Engineer: The target is an HNH domain-containing protein from Pseudomonadota: MSQSFLPPDTPQFRRLWEAQEGLCALCGKPMPASRAEMDHATLWKKWRPTYDHIIALARGGPDHESNLQLAHALCNKRKGMG

The starting binder is an antibody Fv: VH: QVQLQESGPGLVKPSETLSLTCTVSGFSMSLYLWHWVRQAPGKGLEWLGVIASSGKAYYNTPFTSRLTISVDTSKNQFSLKLSSVTAADTAVYYCARGLLTSLDHWGQGTLVTVSS VL: EIVLTQSPDFQSVTPKEKVTITCRASQSVWNDLHWYQQKPDQSPKLLIKHANRLQSGIPSRFSGSGSGTDFTLTINSLEAEDAATYYCQQGRAGEMTFGQGTKLEIK

Computed backbone of the complex, before any changes:
């Protein structure tokens, strides 16, 4: 498996995770904290926490950590598709 | 404890520039977005814009030509300048901290009156 | 442009009553809908974040529900100190808008 099985272990990630109580910023439902919480790699790929820009960069939002939130990979993809 | 405090002149003449500063204490600015919101007397809340500690700002569309928000992280401050003011700009001006998409801490507000 | 429309604009209420305030968004805001209380001559105070999460220090008689376009703030047993104006706010895509406000008065 070449994909990451763990979210980044950084102070930035931990702060967002705590601020969001482990819930997706887009749908409000829980995100898995590690690959071990998912039965299959395809579920992990869909539901893993990913970074999302609060103000999209394409709309002129800051490329900065304060402009980030965590969302399911699938929710983030759906937001980008419009 | 996070505290925000607005400061600046309470009276501004028409056509001049309204200038306010928000001082942030008890907290690092780098983790949050920093907002300006105003409220005309007897009216609702109006969002003006936001800045990241990097210095990149994003403005509410009606204000893009008149509004500048800036930040000085060495002083834990961010500022608002609104040019070419009229009586319609008379309002209480609030600074606020953005955590994700909510405004979880607010300054006490400062009334700015635009009058001859 | 996302418009938030609150209902009612004004309500006179008796203590101990259950009060419901609605906020309707002109398009989906997902769960990016927050509620604020503003007492006369005071700053707004965050009550409910992300539709239904109670802010620390806010009494449990306050609750929020809804998602997408239709949201509700409920005060389960009104106290006299709850007389205030209540605003909803959306933050979708970083452009914030507020509802027009709902003023609650006692008696």
């Amino acid at each position: 498996m070449s994909q990451s099985f763990l979210p980044p272990d950084t102070p930035q990630f931990r702060r967002l995770w705590e601020a969001q109580e482990g819930l997706c910023a887009l749908c409000g439902k829980p995100m898995p904290a590690s690959r071990a919480e998912m039965d299959h790699a395809t579920l992990w790929k869909k539901w893993r926490p990913t970074y999302d820009h609060i103000i999209a960069l394409a709309r002129g939002g800051p490329d900065h950590e304060s402009n980030l939130q965590l969302a399911h990979a699938l929710c983030n993809k759906r937001k980008g598709m419009g | 404890q996070v505290q925000l405090q607005e400061s600046g002149p309470g009276l501004v003449k028409p056509s001049e520039t309204l200038s306010l500063t928000c001082t942030v204490s008890g907290f690092s600015m780098s983790l949050y977005l920093w907002h300006w919101v105003r409220q005309a007397p007897g009216k609702g809340l109006e969002w003006l814009g936001v800045i990241a500690s990097s210095g990149k700002a994003y403005y509410n569309t009606p204000f893009t030509s008149r509004l500048t928000i800036s930040v000085d992280t060495s002083k834990n401050q961010f500022s608002l300048k609104l040019s070419s003011v009229t009586a319609a700009d008379t309002a209480v001006y609030y600074c606020a901290r953005g955590l994700l998409t909510s405004l979880d801490h607010w300054g006490q507000g400062t009334l700015v009156t635009v009058s001859s | 442009e996302i418009v938030l429309t609150q209902s009612p604009d004004f309500q006179s209420v008796t203590p101990k009553e259950k009060v419901t305030i609605t906020c309707r968004a002109s398009q989906s805001v997902w769960n990016d809908l927050h509620w604020y209380q503003q007492k006369p001559d005071q700053s707004p105070k965050l009550l409910i974040k992300h539709a239904n999460r109670l802010q620390s220090g806010i009494p449990s008689r306050f609750s929020g529900s809804g998602s997408g376009t239709d949201f509700t703030l409920t005060i389960n047993s009104l106290e006299a100190e709850d007389a205030a104006t209540y605003y909803c706010q959306q933050g979708r895509a970083g452009e914030m808008t507020f509802g027009q406000g709902t003023k609650l008065e006692i008696k």

Where does it sit?

Analyst: Everything I say about structure and binding comes from computed predictions, not measurements. The heavy chain meets the target's helical Arg15 and Gln20, the loop carrying Pro62, His64 and Ser66, and also Ile55 and Gln69. The light chain covers Ala19 to Glu21, Leu26 and Cys27, and both chains reach Arg59. Numbering is sequential along each chain. Binder residues are marked heavy or light, and unmarked residues are the target's.

Engineer: The start is our working design. Heavy Leu99 grazes Ala19, and light Glu95 forms a salt bridge with Arg59. Tell me whether heavy L99Y/light E95Y affects binding.

Analyst: It seems to: predicted binding weakens sharply, and no reliable pose emerges. Losing the charge pair is a plausible cause, but either mutation could be responsible.

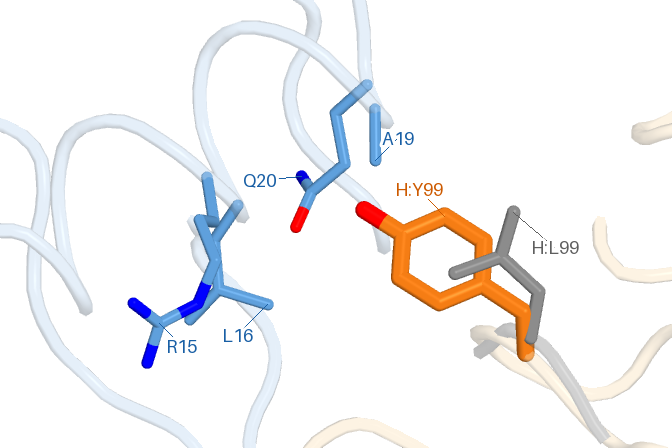
Heavy L99Y is overlaid on the earlier pose near Arg15, Leu16, Ala19 and Gln20, with the old side chain gray, the new one orange and target residues blue. In every panel, a dashed line is a polar contact in that particular model; the text counts only contacts that most of the models share.

Engineer: Heavy Lys56 rests against Pro62. Does heavy K56G reduce affinity?

Analyst: No, predicted affinity stays about the same. Glycine only brushes Pro62, so the lysine's packing seems dispensable. The working design is unchanged.

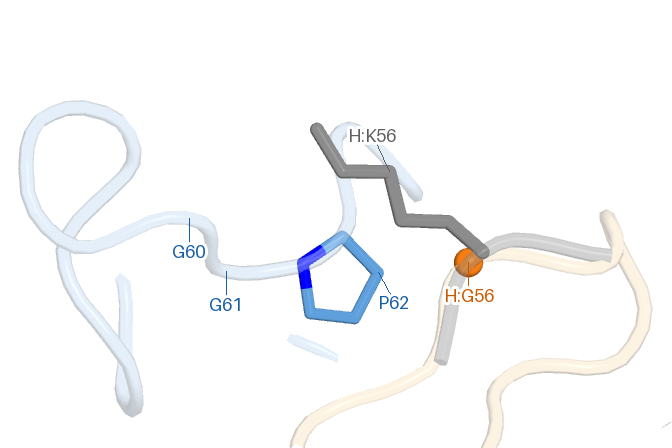
Heavy K56G is shown with Gly60, Gly61 and Pro62.

Engineer: What happens to binding with heavy K56W, at that same Pro62 contact?

Analyst: It likely drops steeply, and the binder has no dependable placement. A large, rigid indole may not fit beside this target loop, where a flexible lysine or a glycine does.

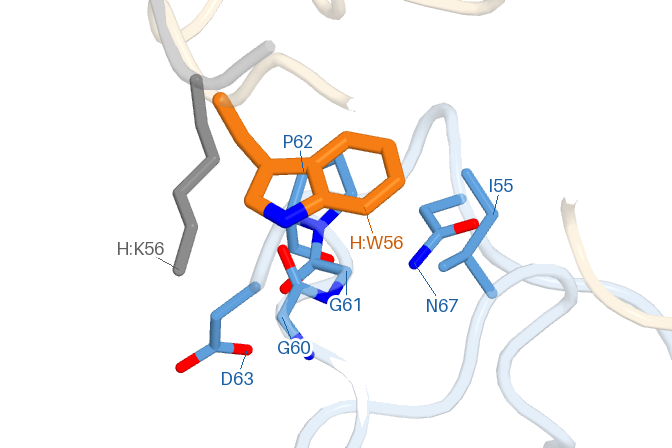
Heavy K56W is overlaid on the earlier pose near Ile55, Gly60 to Asp63, and Asn67.

Engineer: Heavy Ser30 skims His64, Glu65 and Ser66. Light Arg53 hydrogen-bonds to the Ala19 backbone, lies against Gln20 and Glu21, and pairs with Glu21's charge. Tell me whether heavy S30D/light R53S affects binding.

Analyst: It seems to: modelled binding is far weaker, with no trustworthy pose. Serine lacks arginine's reach and charge, and the new aspartate could be repelled by Glu65. This step cannot separate those effects.

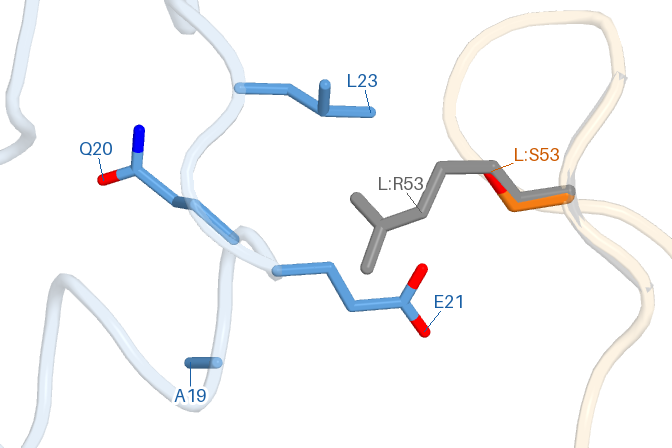
Light R53S is overlaid on the earlier pose near Ala19, Gln20, Glu21 and Leu23.

Engineer: Light Asn31 touches Cys27, and heavy Lys56 still meets Pro62. Does heavy K56G/light N31V reduce affinity?

Analyst: No, it raises predicted affinity, and this becomes the working design. Light Val31 sits against Cys27 and Gly28, and its backbone hydrogen-bonds to that of Leu26. Light Trp30 gains contact with Cys27, while heavy Gly56 just brushes Pro62. Since heavy K56G alone changes little, the valine probably supplies the gain, perhaps because its branched, nonpolar side chain settles the two loops together.

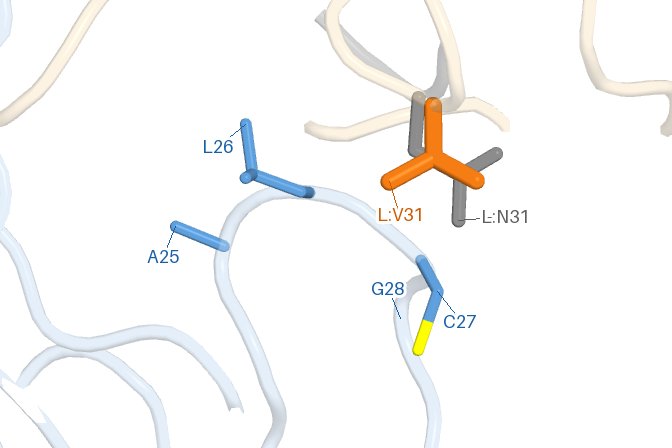
Light N31V is shown with Ala25, Leu26, Cys27 and Gly28.

Engineer: Heavy Ala52 nestles against Pro62 and His64. What happens to binding with heavy A52H?

Analyst: It likely falls a long way, and no convincing complex forms. The space that holds alanine's methyl group is probably too tight for a ring.

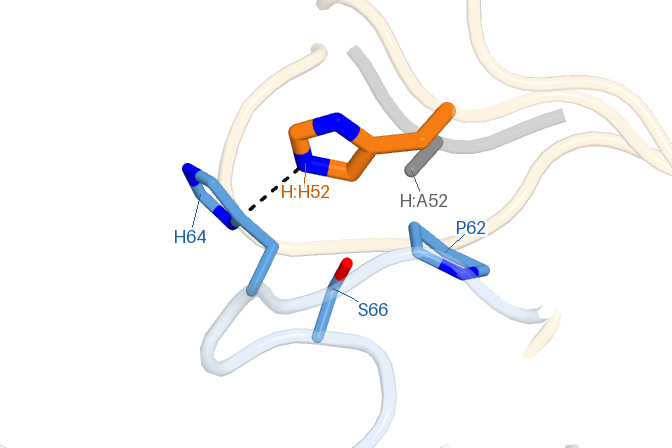
Heavy A52H is shown with Pro62, His64 and Ser66.

Engineer: Heavy Leu100 packs against Gln20 and Gln69, and light Gly94 lightly touches Ile54 and Ile55. Tell me whether heavy L100Y/light G94M affects binding.

Analyst: It seems to: predicted binding weakens greatly, leaving the pose uncertain. Both mutations add bulk, and replacing glycine also restricts the backbone, so either could spoil the fit.

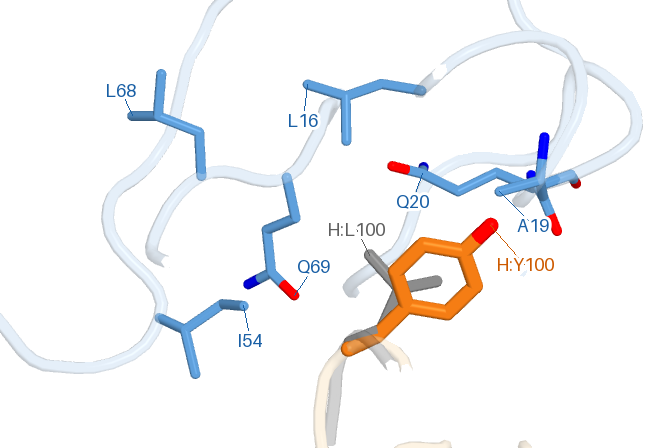
Heavy L100Y is overlaid on the earlier pose near Leu16, Gln20, Ile54 and Gln69.

Engineer: Heavy Ser54 lies against His64. Does heavy S54F reduce affinity?

Analyst: Yes, it reduces predicted affinity severely. Phenylalanine still meets His64, so the contacts don't explain the loss. A small polar residue may simply suit this turn of the binder better.

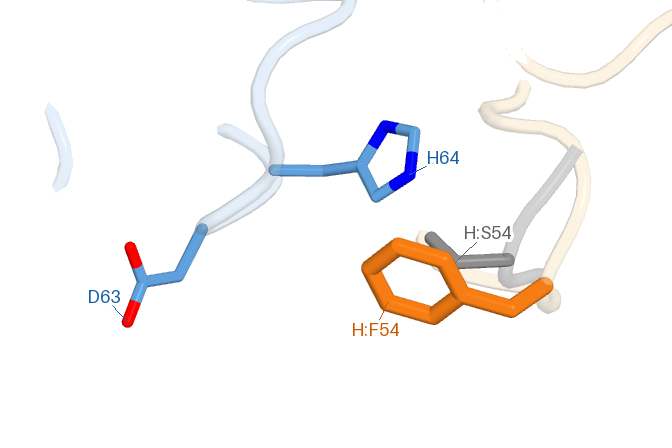
Heavy S54F is shown with Asp63 and His64.

Engineer: In the working design, light Trp30 spreads over Leu26, Cys27, Cys75, Arg78 and Lys79. What happens to binding with light W30Y?

Analyst: It likely stays put. Tyrosine keeps only the Leu26 packing, which suggests that an aromatic ring against that leucine provides most of what matters here. The working design keeps tryptophan.

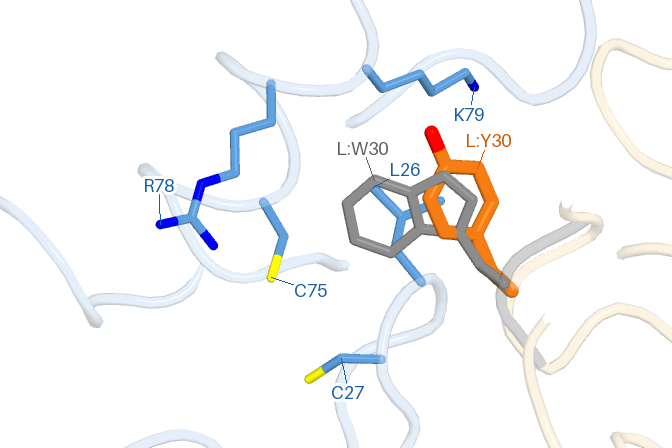
Light W30Y is shown with Leu26, Cys27, Cys75, Arg78 and Lys79.

Engineer: Heavy Gly56 hardly reaches Pro62, and light Glu95 pairs with Arg59. Tell me whether heavy G56N/light E95Q affects binding.

Analyst: It seems to: computed binding is much weaker, with no settled pose. Glutamine keeps glutamate's shape but loses its charge. Both steps that replace light Glu95 fare badly, which points to the salt bridge, although each carries another mutation that could be to blame.

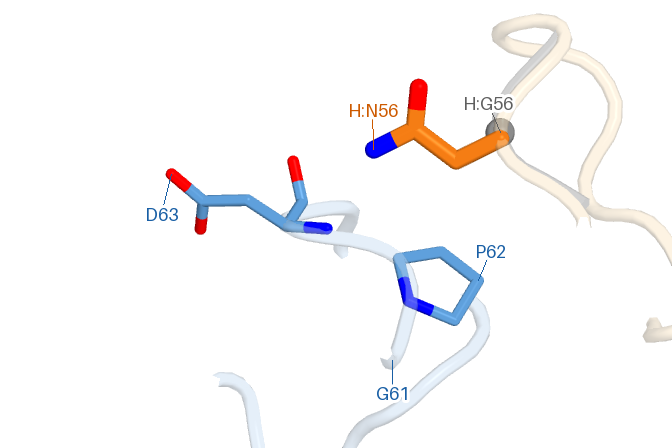
Heavy G56N is shown with Gly61, Pro62 and Asp63.

Engineer: Back to heavy Leu100, against Gln20 and Gln69. Does heavy L100R reduce affinity?

Analyst: Yes, the predicted loss is large. Arginine keeps those contacts and adds Ile54, but heavy Leu31 comes off Arg15, and light Arg53 loses its Ala19 hydrogen bond and its packing against Glu21. Accommodating the long, charged side chain apparently shifts the binder against the target's helix, so a local gain costs contacts elsewhere.

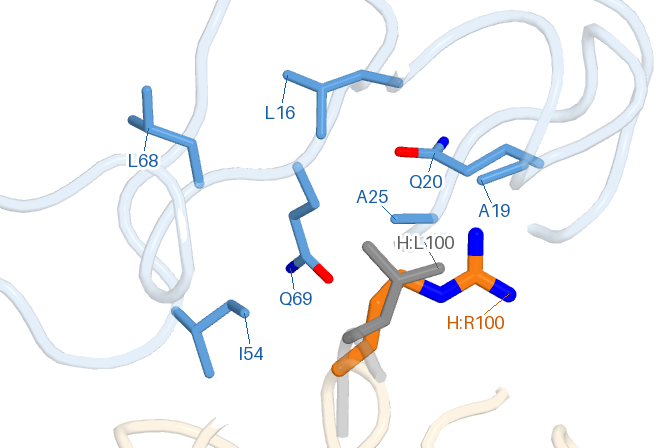
Heavy L100R is shown with Ala19, Gln20, Ile54 and Gln69.

Engineer: Heavy Tyr32 makes glancing contact with Ser66. What happens to binding with heavy Y32P?

Analyst: It likely goes down. Proline still grazes Ser66, and heavy Leu31 even gains Glu65, so the contacts offer no clear cause. Proline may strain the loop or remove support that the aromatic ring gives it.

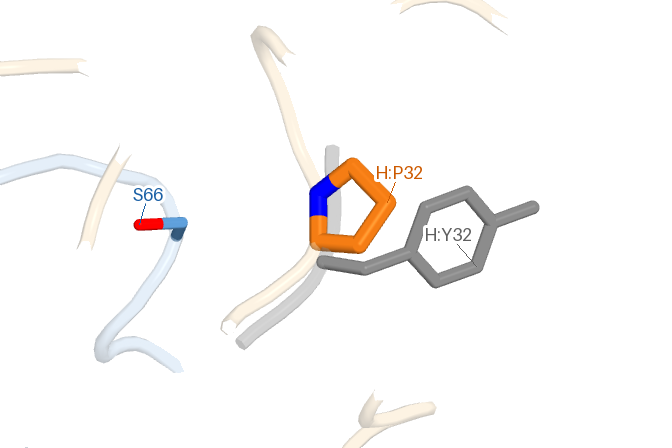
Heavy Y32P is shown with Ser66.

Engineer: Heavy Ser53 just reaches His64, and heavy Ser54 rests on it. Tell me whether heavy S53D/S54D affects binding.

Analyst: It seems to: predicted binding weakens drastically, and the binder cannot be placed reliably. Adjacent negative charges may repel each other and the target's nearby Asp63, though neither mutation is isolated here.

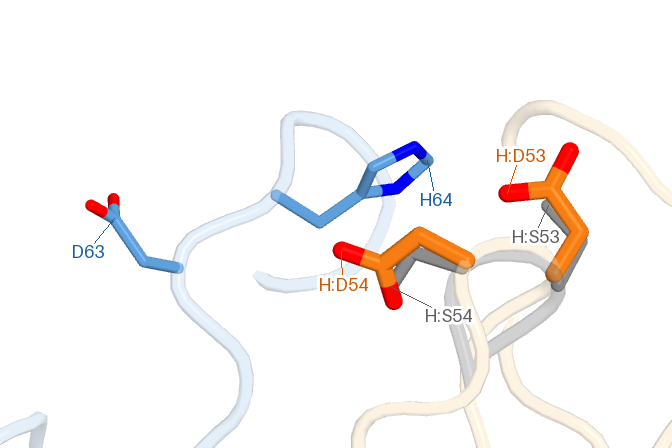
Heavy S53D/S54D is shown with Asp63 and His64.

Engineer: Does heavy S54Y, replacing the serine that rests on His64, reduce affinity?

Analyst: Yes, expected affinity falls far, with no credible pose. Tyrosine offers a hydroxyl, as serine does, yet fares badly like phenylalanine. Together with the aspartate pair, that suggests a need for something small and probably uncharged.

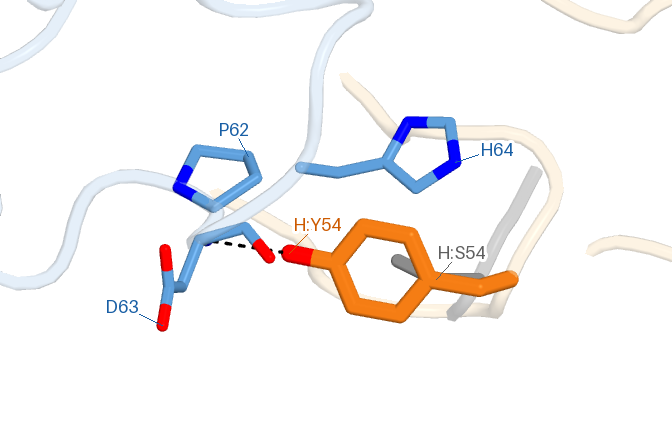
Heavy S54Y is shown with Pro62, Asp63 and His64.

Engineer: Light Met96 has no consistent contact with the target. What happens to binding with light M96W?

Analyst: It likely goes up, and the mutation joins the working design. Tryptophan packs against Ile54 and Ile55, and light Gly94 gains a hydrogen bond from its backbone to that of Ile54. The broad indole plausibly covers a hydrophobic patch that methionine leaves open, holding the backbones close enough to pair.

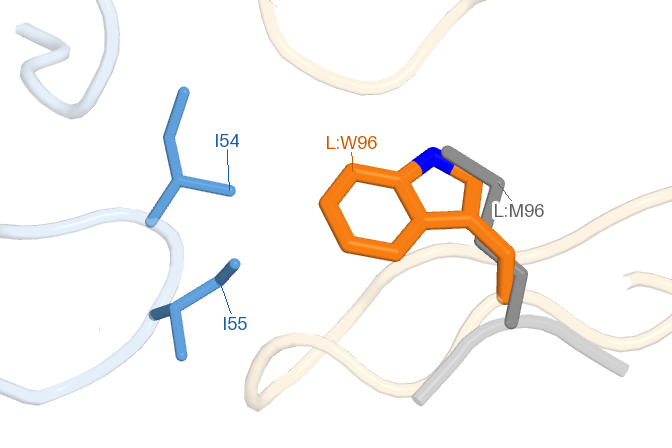
Light M96W is shown with Ile54 and Ile55.

Engineer: Light Arg92 only skims Gly82. Tell me whether light R92L affects binding.

Analyst: It seems to: predicted binding improves, so the working design takes this mutation too. Leucine merely brushes Leu26 and Lys79, which hardly explains the gain. Removing a positive charge near Lys79 may ease repulsion, and a nonpolar side chain may be a better neighbour for Leu26.

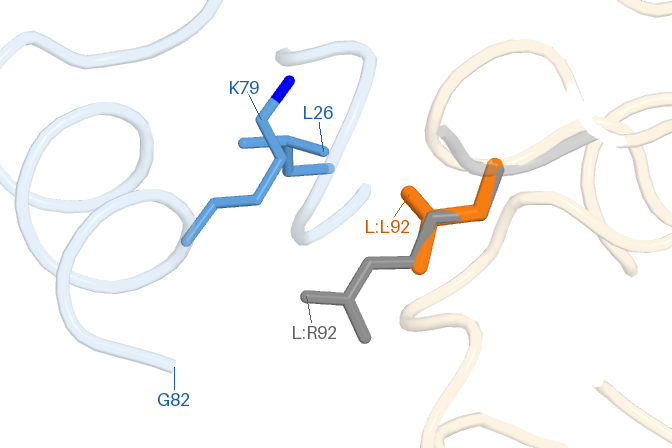
Light R92L is shown with Leu26, Lys79 and Gly82.

Engineer: Heavy Tyr58 leans on Ile55 and hydrogen-bonds to Arg59. Does heavy Y58D reduce affinity?

Analyst: Yes, it reduces modelled affinity. Aspartate still touches Ile55 and forms a salt bridge with Arg59, but heavy Ala52 loses its packing against His64. A carboxylate probably covers isoleucine less well than a ring, and Arg59 already has a charged partner in light Glu95.

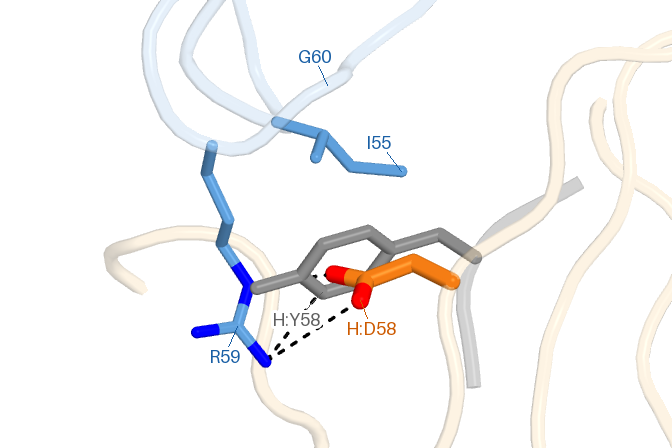
Heavy Y58D is shown with Ile55, Arg59 and Gly60.

Engineer: Heavy Leu99 has only faint contact with Ala19. What happens to binding with heavy L99F?

Analyst: It likely goes down. Phenylalanine presses against Ala19, but light Val31 loses Gly28. The ring may nudge the light chain away from that target loop, and excess bulk would also fit the earlier step containing heavy L99Y.

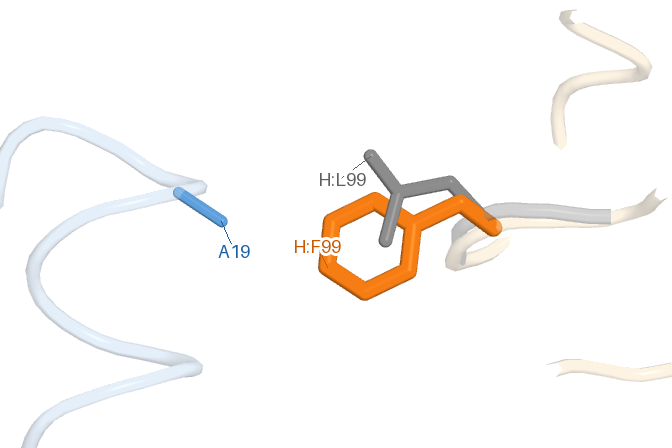
Heavy L99F is shown with Ala19.

Engineer: Which design comes out best overall?

Analyst: The one carrying heavy K56G and light N31V/R92L/M96W. It is predicted to bind far better than the start, and its interface is modelled with confidence.

Its sequence is: VH: QVQLQESGPGLVKPSETLSLTCTVSGFSMSLYLWHWVRQAPGKGLEWLGVIASSGGAYYNTPFTSRLTISVDTSKNQFSLKLSSVTAADTAVYYCARGLLTSLDHWGQGTLVTVSS VL: EIVLTQSPDFQSVTPKEKVTITCRASQSVWVDLHWYQQKPDQSPKLLIKHANRLQSGIPSRFSGSGSGTDFTLTINSLEAEDAATYYCQQGLAGEWTFGQGTKLEIK

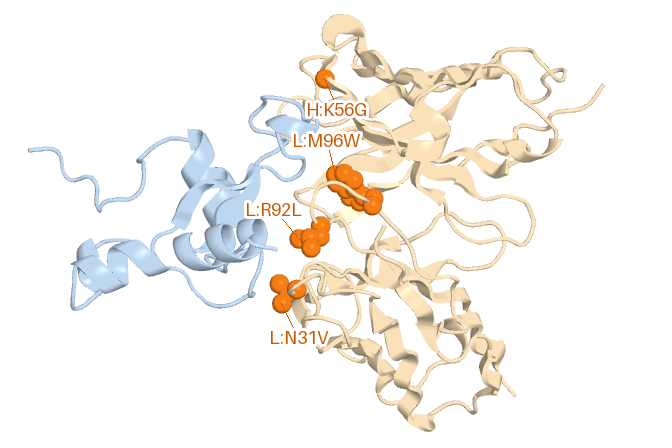
The whole final complex is shown with the target pale blue, the binder pale orange and the side chains that differ from the start as orange spheres.

Engineer: So what does this target want from a binder?

Analyst: The predictions favor nonpolar side chains against its loops, supported by backbone hydrogen bonds. That means valine at light 31 against Cys27 and Gly28, tryptophan at light 96 over Ile54 and Ile55, and tryptophan or tyrosine at light 30 on Leu26. Near Lys79, leucine is preferred to arginine at light 92.

They also favor keeping heavy Leu100 against Gln20 and Gln69, and heavy Tyr58 across Ile55 and Arg59. The salt bridges from light Arg53 to Glu21 and light Glu95 to Arg59 look worth preserving, though that evidence comes only from paired mutations. Beside Pro62 and His64, small residues do best at heavy 52 and 54, while heavy 56 accepts glycine or lysine.

The predictions argue against rings at heavy 52, 54, 56 and 99, proline at heavy 32, arginine at heavy 100, and aspartate at heavy 58 or at heavy 53 and 54 together. Added bulk is favored where it appears to fill an open space, and disfavored where its new contact comes at the expense of others.